# Changing the interface of a nanobody, residue by residue

The target was a nucleotidyltransferase substrate binding protein (TIGR01987 family) from Bacteroidota.

Target sequence: MKRKEEKIDQLNEALKLGQVHCDRMNFAFGKIKHFFPLSRDKYLSVSSEDMSFFDQLIFRFSKLQDSMGHKLFPSVLEFLEEDVRGVSFIDILGKLEELNYLKDKNVWLQLRETRNIVTHEYPFVTDQVIDGLNLLFEHCQVLTDVFYHMKMKAEEKYLTL

Starting nanobody, numbered sequentially along the chain: QLQLVESGGGLVQAGGSLRLSCTASGSTYFMGWFRQGPGKEREFVAYINSDGSFTYYADSVKGRFTISRDNAKNTLYLQMNSLKSEDTAVYYCAADRALRLLGSVWGKGTRVTVSS

Predicted structure:
């Protein structure tokens, strides 16, 4: 029996994991935001200490997105009494969009593309990496907003139970 | 047992400003404000993370409201500027515990009335 309490506990665990990644991403963001918009010259000037915050930003962006897609999105649908067994990821996104837990599934796919662009060649100094970092930096707020929108919607639903 | 006490509500003219406070009886993780207008369900207003480094706002209040916290005083604030009649509501302080992010602890609320 998958009771309502078990679904709520699973959702809370997914939210907790996402929150850890989100907090760490935004901590790193705060440390390095003054380098942006990034140029080749600025990137080459980054100290080893500050480079560790770039590493953290990219890692946590990726982990937040992965945990949301693999854990949070299915957990939200189960909390909403939707069957996720055998449902494709694209259909999960579509269901979340229909329920207004995800404002725009295409924004989510764009965030995923941003992560992929950066992670293929980072930390090498190429125009692709510099452009990708500038885009990822801009997308940190977008990803954070997607996470908090979903958290907010879940809390509002919880209040009706 | 965590307790939250809101203050600072009152009557204010449209376009005016008001600052709400919420004092927690102990340490909190996330804190936020929700509100409930006449005949409406309770809705999200703003969240702030544990060290105050990140904030998130409902679209209806972005640019007008500012959430902040003073962890030394266990106090959450909501600065409300450019108030509109639609901001009339009971405002509730909410806090998430570190082990539970869904199902917040709530205060009893403070009433804000915006006159035209």
């Amino acid at each position: 029996m998958k009771r309502k309490e078990e679904k709520i506990d699973q959702l809370n665990e997914a939210l907790k994991l996402g929150q850890v990644h989100c907090d760490r991403m935004n901590f790193a963001f705060g440390k390095i935001k003054h380098f942006f918009p990034l140029s080749r010259d600025k990137y080459l000037s980054v100290s080893s200490e500050d480079m560790s915050f770039f590493d953290q930003l990219i890692f946590r962006f990726s982990k937040l997105q992965d945990s949301m897609g693999h854990k949070l999105f299915p957990s939200v649908l189960e909390f909403l009494e939707e069957d996720v067994r055998g449902v494709s990821f694209i259909d999960i996104l579509g269901k979340l969009e229909e329920l207004n837990y995800l404002k725009d599934k295409n924004v989510w796919l764009q965030l995923r593309e941003t992560r992929n662009i950066v992670t293929h060649e980072y930390p090498f100094v190429t125009d692709q990496v510099i452009d990708g970092l500038n885009l990822l930096f801009e997308h940190c707020q977008v990803l954070t907003d997607v996470f908090y929108h979903m958290k907010m919607k879940a809390e509002e639903k919880y209040l009706t139970l | 047992q965590l307790q939250l006490v809101e203050s600072g509500g009152g009557l204010v003219q449209a376009g005016g400003s008001l600052r709400l406070s919420c004092t927690a009886s102990g340490s909190t993780y996330f804190m936020g404000w929700f509100r409930q207008g006449p005949g409406k369900e309770r809705e999200f207003v703003a969240y702030i993370n544990s060290d105050g480094s990140f904030t998130y706002y409902a679209d209806s209040v972005k640019g007008r409201f500012t959430i902040s916290r003073d962890n030394a005083k266990n106090t959450l604030y909501l600065q409300m500027n450019s108030l509109k009649s639609e901001d009339t509501a009971v405002y509730y302080c909410a806090a998430d515990r570190a082990l539970r992010l869904l199902g917040s602890v709530w205060g009893k609320g403070t009433r804000v009335t915006v006159s035209s």

All structures and outcomes were computed rather than measured, with each effect resting on a model's assessment of the predicted interface.

(1) The first design combined p.Tyr29Lys and p.Tyr56His in the binder. Tyr29 had grazed target Asp23, while Tyr56 lay against target Asp145, Tyr148 and His149. The variant was predicted to be a far weaker binder than the starting design, which remained the incumbent. It could not be placed reliably on the target. Lost Tyr56 packing was a plausible cause, but the two changes were not separated.

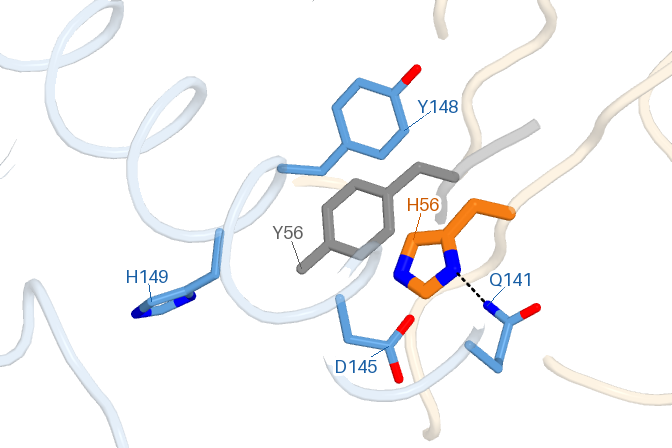
Binder change p.Tyr56His, with the old side chain gray, the new one orange, and target Gln141, Asp145, Tyr148 and His149 blue. These views use one predicted model apiece and draw its polar contacts as dashes; the text follows the consensus of the predictions, so the two can differ.

(2) The change p.Gly103His replaced a glycine whose backbone hydrogen-bonded to target Glu155. By the model's reckoning, this variant bound more strongly, and it became the incumbent. His103 only brushed target Asn12 and Tyr158, but binder Phe30 gained packing against target Lys151, and binder Tyr47 a hydrogen bond to target Glu155. The benefit may therefore have been indirect.

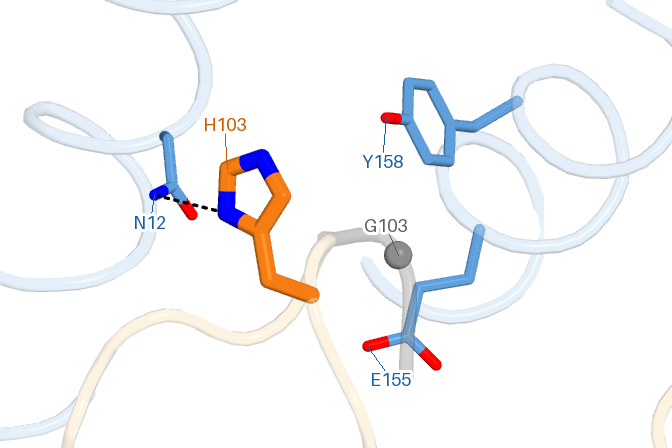
Binder change p.Gly103His beside target Asn12, Glu155 and Tyr158.

(3) In p.Tyr56Asn, the original ring rested on target Asp145, Tyr148 and His149, with a hydrogen bond to the last. Predicted association deteriorated sharply relative to the incumbent. No trustworthy complex emerged. Asparagine can form hydrogen bonds, but probably lacked the reach and broad aromatic face that this patch favored.

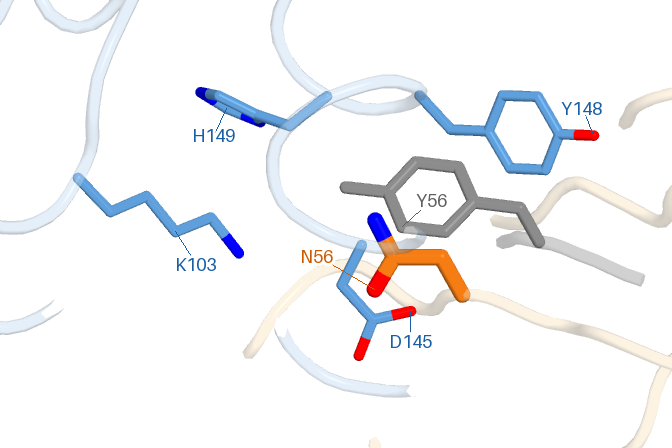
Binder change p.Tyr56Asn beside target Lys103, Asp145, Tyr148 and His149.

(4) The change p.His103Thr replaced the histidine that lightly touched target Asn12 and Tyr158. As a variant of the incumbent, this was a far weaker predicted binder. The model found no dependable placement, leaving no contacts to explain the loss. Threonine branches close to the backbone and may have strained a loop that accepted both glycine and histidine.

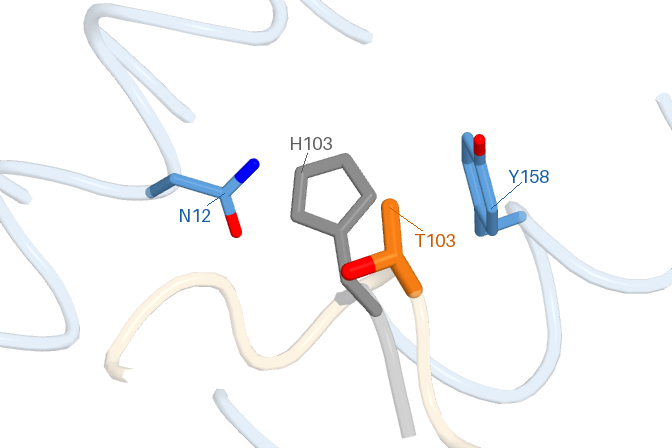
Binder change p.His103Thr beside target Asn12 and Tyr158.

(5) The change p.Ser104Arg lengthened a side chain that scarcely reached target Glu155. The model judged this variant a weaker binder than the incumbent. Arg104 packed against that glutamate and formed a salt bridge with it, so the contacts did not explain the result. Immobilizing arginine and stripping away its water may have cost more than the pairing returned.

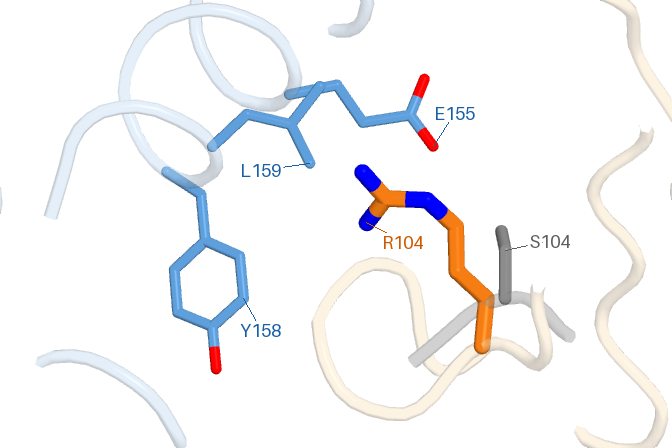
Binder change p.Ser104Arg beside target Glu155, Tyr158 and Leu159.

(6) In p.Leu101His, the leucine had contacted target Leu15, Gln19 and Lys151, with a backbone hydrogen bond to target Asn12. With histidine, modelled association deteriorated. His101 kept those packing partners and added target Lys16, but the backbone bond disappeared, as did binder Phe30's contact with target Lys151. A polar ring probably fitted less well than an aliphatic side chain.

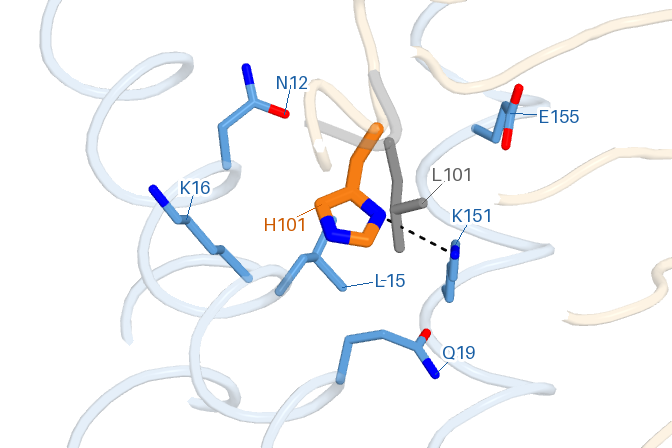
Binder change p.Leu101His beside target Asn12, Leu15, Lys16, Gln19 and Lys151.

(7) The change p.Leu102Glu replaced a leucine nestled against target Leu11, Leu15, Glu155 and Tyr158, its backbone hydrogen-bonded to target Asn12. This variant was a weaker predicted binder than the incumbent. Glu102 hydrogen-bonded to Asn12 and still met Tyr158, but left the target leucines. The binder shifted, bringing its Asp96 near the like-charged target Glu155 and losing packing against target Glu156 and Leu159. A carboxylate seemed ill suited to this largely nonpolar patch.

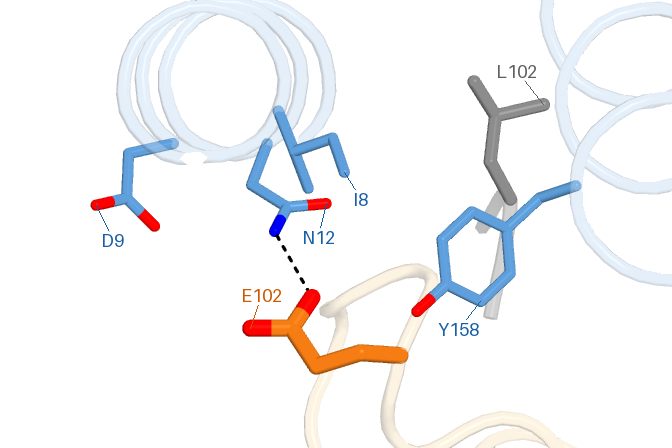
Binder change p.Leu102Glu beside target Ile8, Asp9, Asn12 and Tyr158, with the old binder superimposed on the new pose.

(8) In p.Tyr47Gln, the tyrosine had covered target Lys151, Met152 and Glu155 and hydrogen-bonded to the glutamate. By the model's reckoning, the variant bound more weakly than the incumbent. Gln47 kept the hydrogen bond but lost the packing, and binder Phe30 parted from target Tyr148. The ring's surface thus appeared to matter beyond its polar tip.

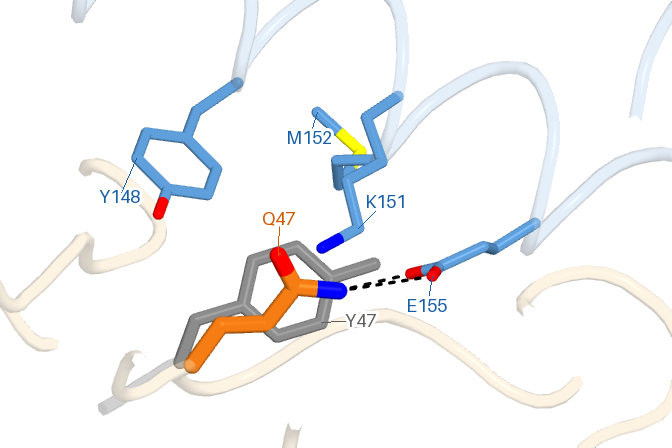
Binder change p.Tyr47Gln beside target Tyr148, Lys151, Met152 and Glu155.

(9) This design paired p.Arg97Glu with p.Leu101Ile. Arg97 had no consistent target partner, whereas Leu101 touched target Leu15, Gln19 and Lys151 and hydrogen-bonded through its backbone to Asn12. Predicted association improved greatly, and both changes entered the incumbent. Glu97 likewise lacked a partner, while Ile101 exchanged target Gln19 for Lys16 and kept the other contacts. Isoleucine's shape or the altered loop charge might have helped, but this comparison could not distinguish them.

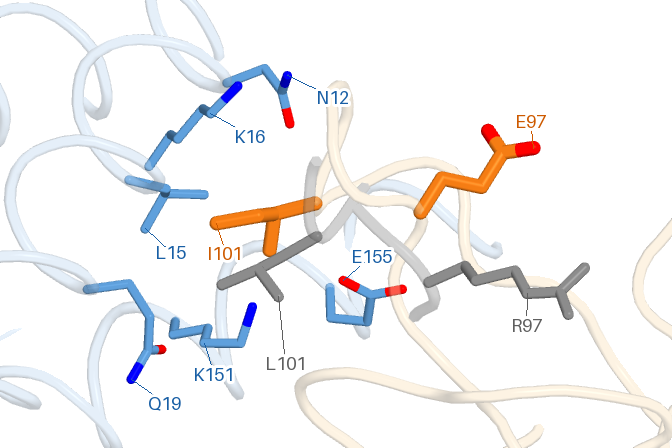
Binder changes p.Leu101Ile and p.Arg97Glu, shown with target Asn12, Leu15, Lys16, Gln19 and Lys151.

(10) The change p.Ser50Lys replaced a serine with no persistent target contact. As a variant of the new incumbent, it was predicted to bind more weakly. Lys50 found no lasting partner either, while binder Phe30 lost its packing against target Tyr148, and binder Tyr56 its hydrogen bond to target His149. The long, charged side chain may have disturbed its neighbors.

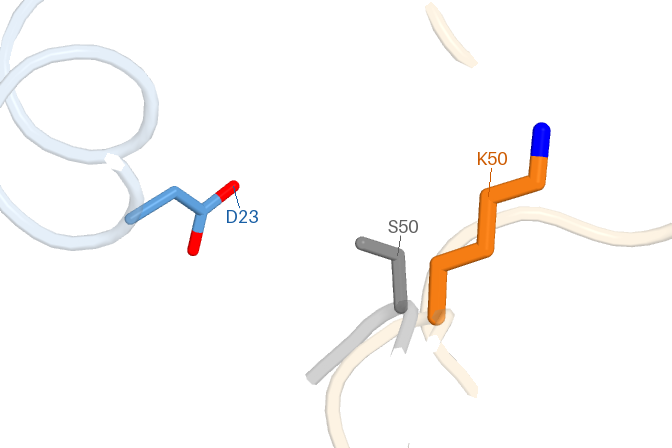
Binder change p.Ser50Lys, shown with target Asp23.

(11) The change p.Ile101Leu restored leucine while retaining binder Glu97. Ile101 had rested against target Leu15, Lys16 and Lys151, with a backbone hydrogen bond to Asn12. With the reversal, computed association deteriorated. Leu101 preserved the bond but packed only against Leu15. This isolated a contribution from isoleucine, probably through better fit, without settling what Glu97 added.

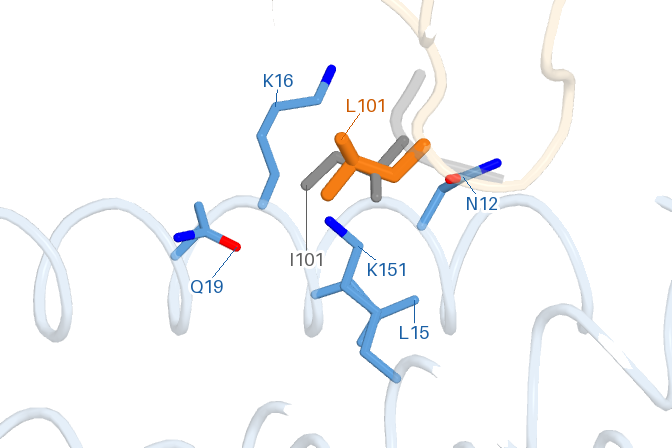
Binder change p.Ile101Leu beside target Asn12, Leu15, Lys16, Gln19 and Lys151.

(12) In p.Tyr47Asn, the tyrosine had lain across target Lys151 and Met152. The model rated this variant a far weaker binder than the incumbent. Asn47 merely skimmed target Lys151 and Glu155, and binder Phe30 lost contact with that lysine. As with glutamine, a small amide apparently could not replace the ring's packing.

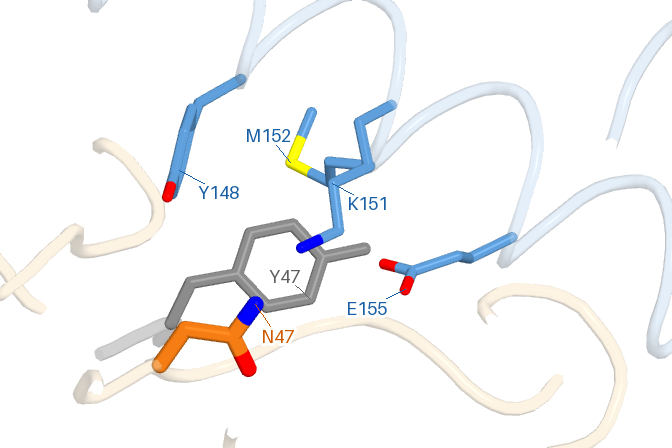
Binder change p.Tyr47Asn beside target Tyr148, Lys151, Met152 and Glu155.

(13) The change p.Phe30Leu replaced a ring that contacted target Gln19, Tyr148 and Lys151. This variant was a stronger predicted binder and became the incumbent. Leu30 kept Tyr148 and Lys151 as partners, and binder Tyr47 now also reached target Tyr148. The smaller hydrophobic residue may have let the surrounding side chains settle more closely.

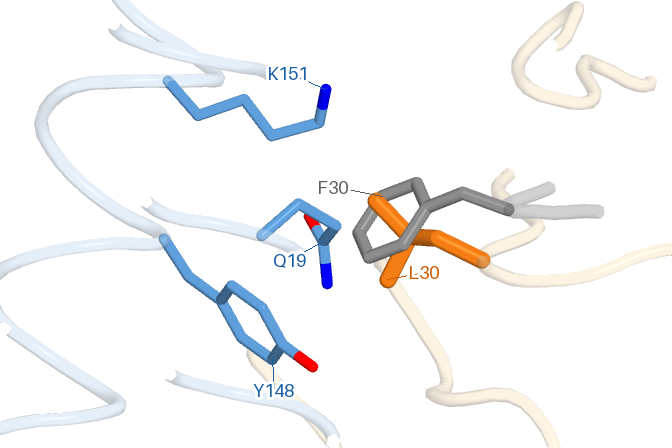
Binder change p.Phe30Leu beside target Gln19, Tyr148 and Lys151.

(14) This design joined p.Leu102Tyr and p.His103Asn. Leu102 had sat among target Leu11, Leu15, Ala154 and Tyr158, its backbone bonded to Asn12, while His103 packed against and hydrogen-bonded to Tyr158. By the model's reckoning, the variant bound more weakly than the incumbent. Tyr102 met target Ile8, Asn12 and Tyr158 and hydrogen-bonded to Asp9, while Asn103 held no stable contact. Either leaving the target leucines or losing the histidine's interactions could have been responsible.

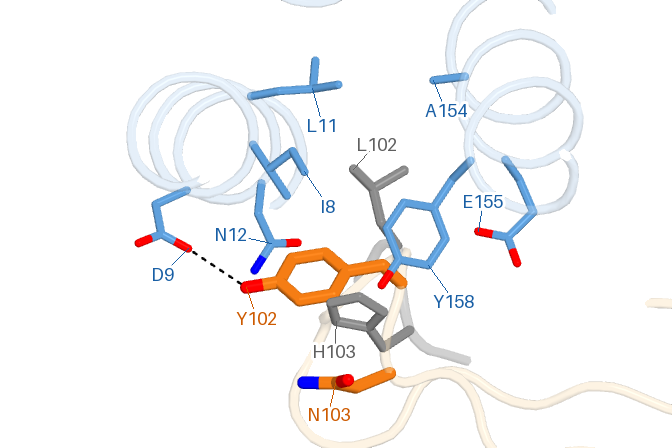
Binder changes p.Leu102Tyr and p.His103Asn beside target Ile8, Asp9, Leu11, Asn12, Ala154 and Tyr158.

(15) The changes p.Leu30Val and p.Phe54Ile came together. Leu30 had touched target Tyr148 and Lys151, and Phe54 target Asn26, Phe29, Gln141 and Thr144. Predicted association roughly held, and the incumbent was retained. Val30 now met target Gln19, and Ile54 target Cys22, Asn26, Thr144 and Tyr148. Binder Asn49 and Leu99 gained contacts while binder Ile101 and His103 lost some packing, so gains and losses may have balanced.

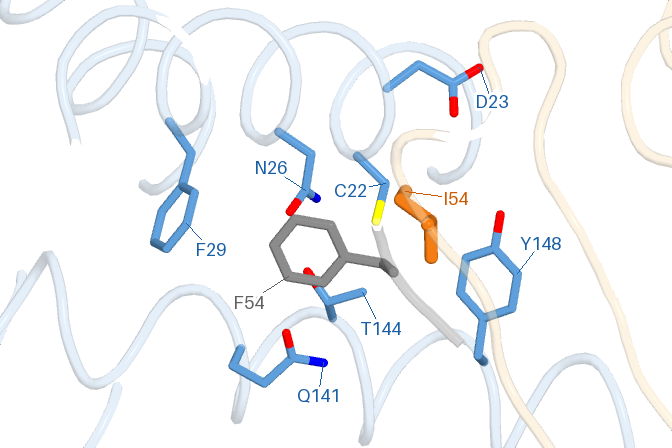
Binder change p.Phe54Ile beside target Cys22, Asn26, Phe29, Gln141, Thr144 and Tyr148.

(16) This design combined p.Leu102Gln and p.Ser104Ala. Leu102 had contacted target Leu11, Leu15, Ala154, Tyr158 and, through its backbone, Asn12, while Ser104 grazed target Glu155. The variant was a weaker predicted binder than the incumbent. Gln102 only brushed Asn12, and Ala104 had no regular partner. Binder Ile101 and His103 lost packing against target Lys16 and Tyr158, respectively, although binder Glu41 reached target Thr160. Losing leucine was the likelier cause, though neither change was tested alone.

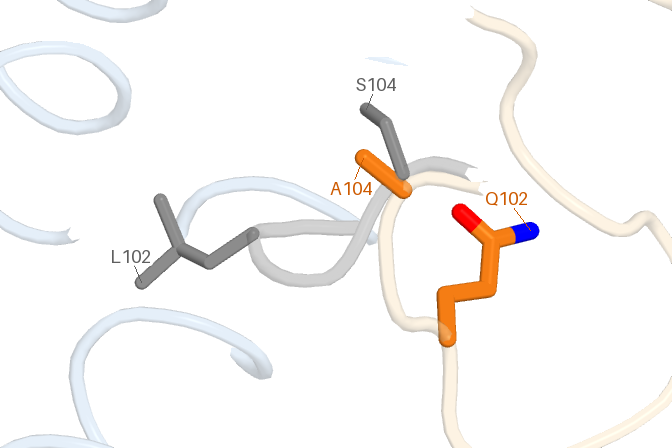
Binder changes p.Leu102Gln and p.Ser104Ala, with the old binder superimposed on the new pose and no target residue near enough to draw.

Design 13 was the best overall. It carried p.Phe30Leu, p.Arg97Glu, p.Leu101Ile and p.Gly103His, formed a confidently modelled interface, and was predicted to bind far more strongly than the starting nanobody.

Final sequence: QLQLVESGGGLVQAGGSLRLSCTASGSTYLMGWFRQGPGKEREFVAYINSDGSFTYYADSVKGRFTISRDNAKNTLYLQMNSLKSEDTAVYYCAADEALRILHSVWGKGTRVTVSS

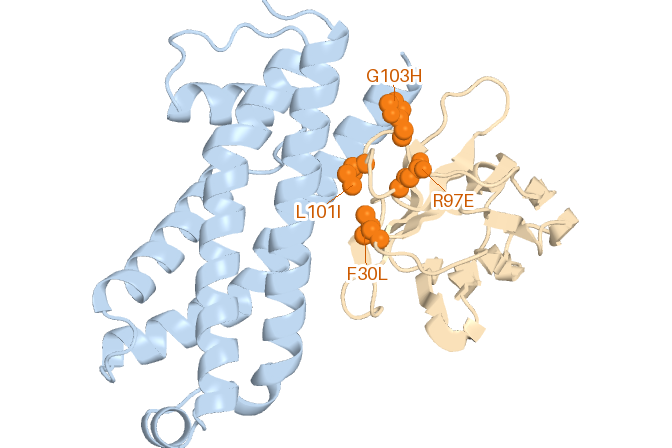
The final complex, with the target pale blue, the binder pale orange, and side chains differing from the start as orange spheres.

The predictions favored a binder that packed closely against the target's helices. They preferred tyrosine at binder position 47, over target Lys151 and Met152, and at 56, against target Asp145, Tyr148 and His149. Aliphatic side chains suited three other sites: Leu30 against target Tyr148 and Lys151, Ile101 against target Leu15 and Lys16, and Leu102 among target Leu11, Leu15, Ala154 and Tyr158. Histidine was the best residue tried at 103, where it ultimately engaged target Tyr158. Backbone hydrogen bonds to target Asn12 accompanied this packing, as did untested salt bridges from binder Asp59 and Asp96 to target Lys103 and Lys151, respectively.

The predictions disfavored amides in place of the two tyrosines, histidine at 101, polar replacements at 102 and threonine at 103. They also disfavored long, positively charged side chains at 50 and 104, even where a new salt bridge formed.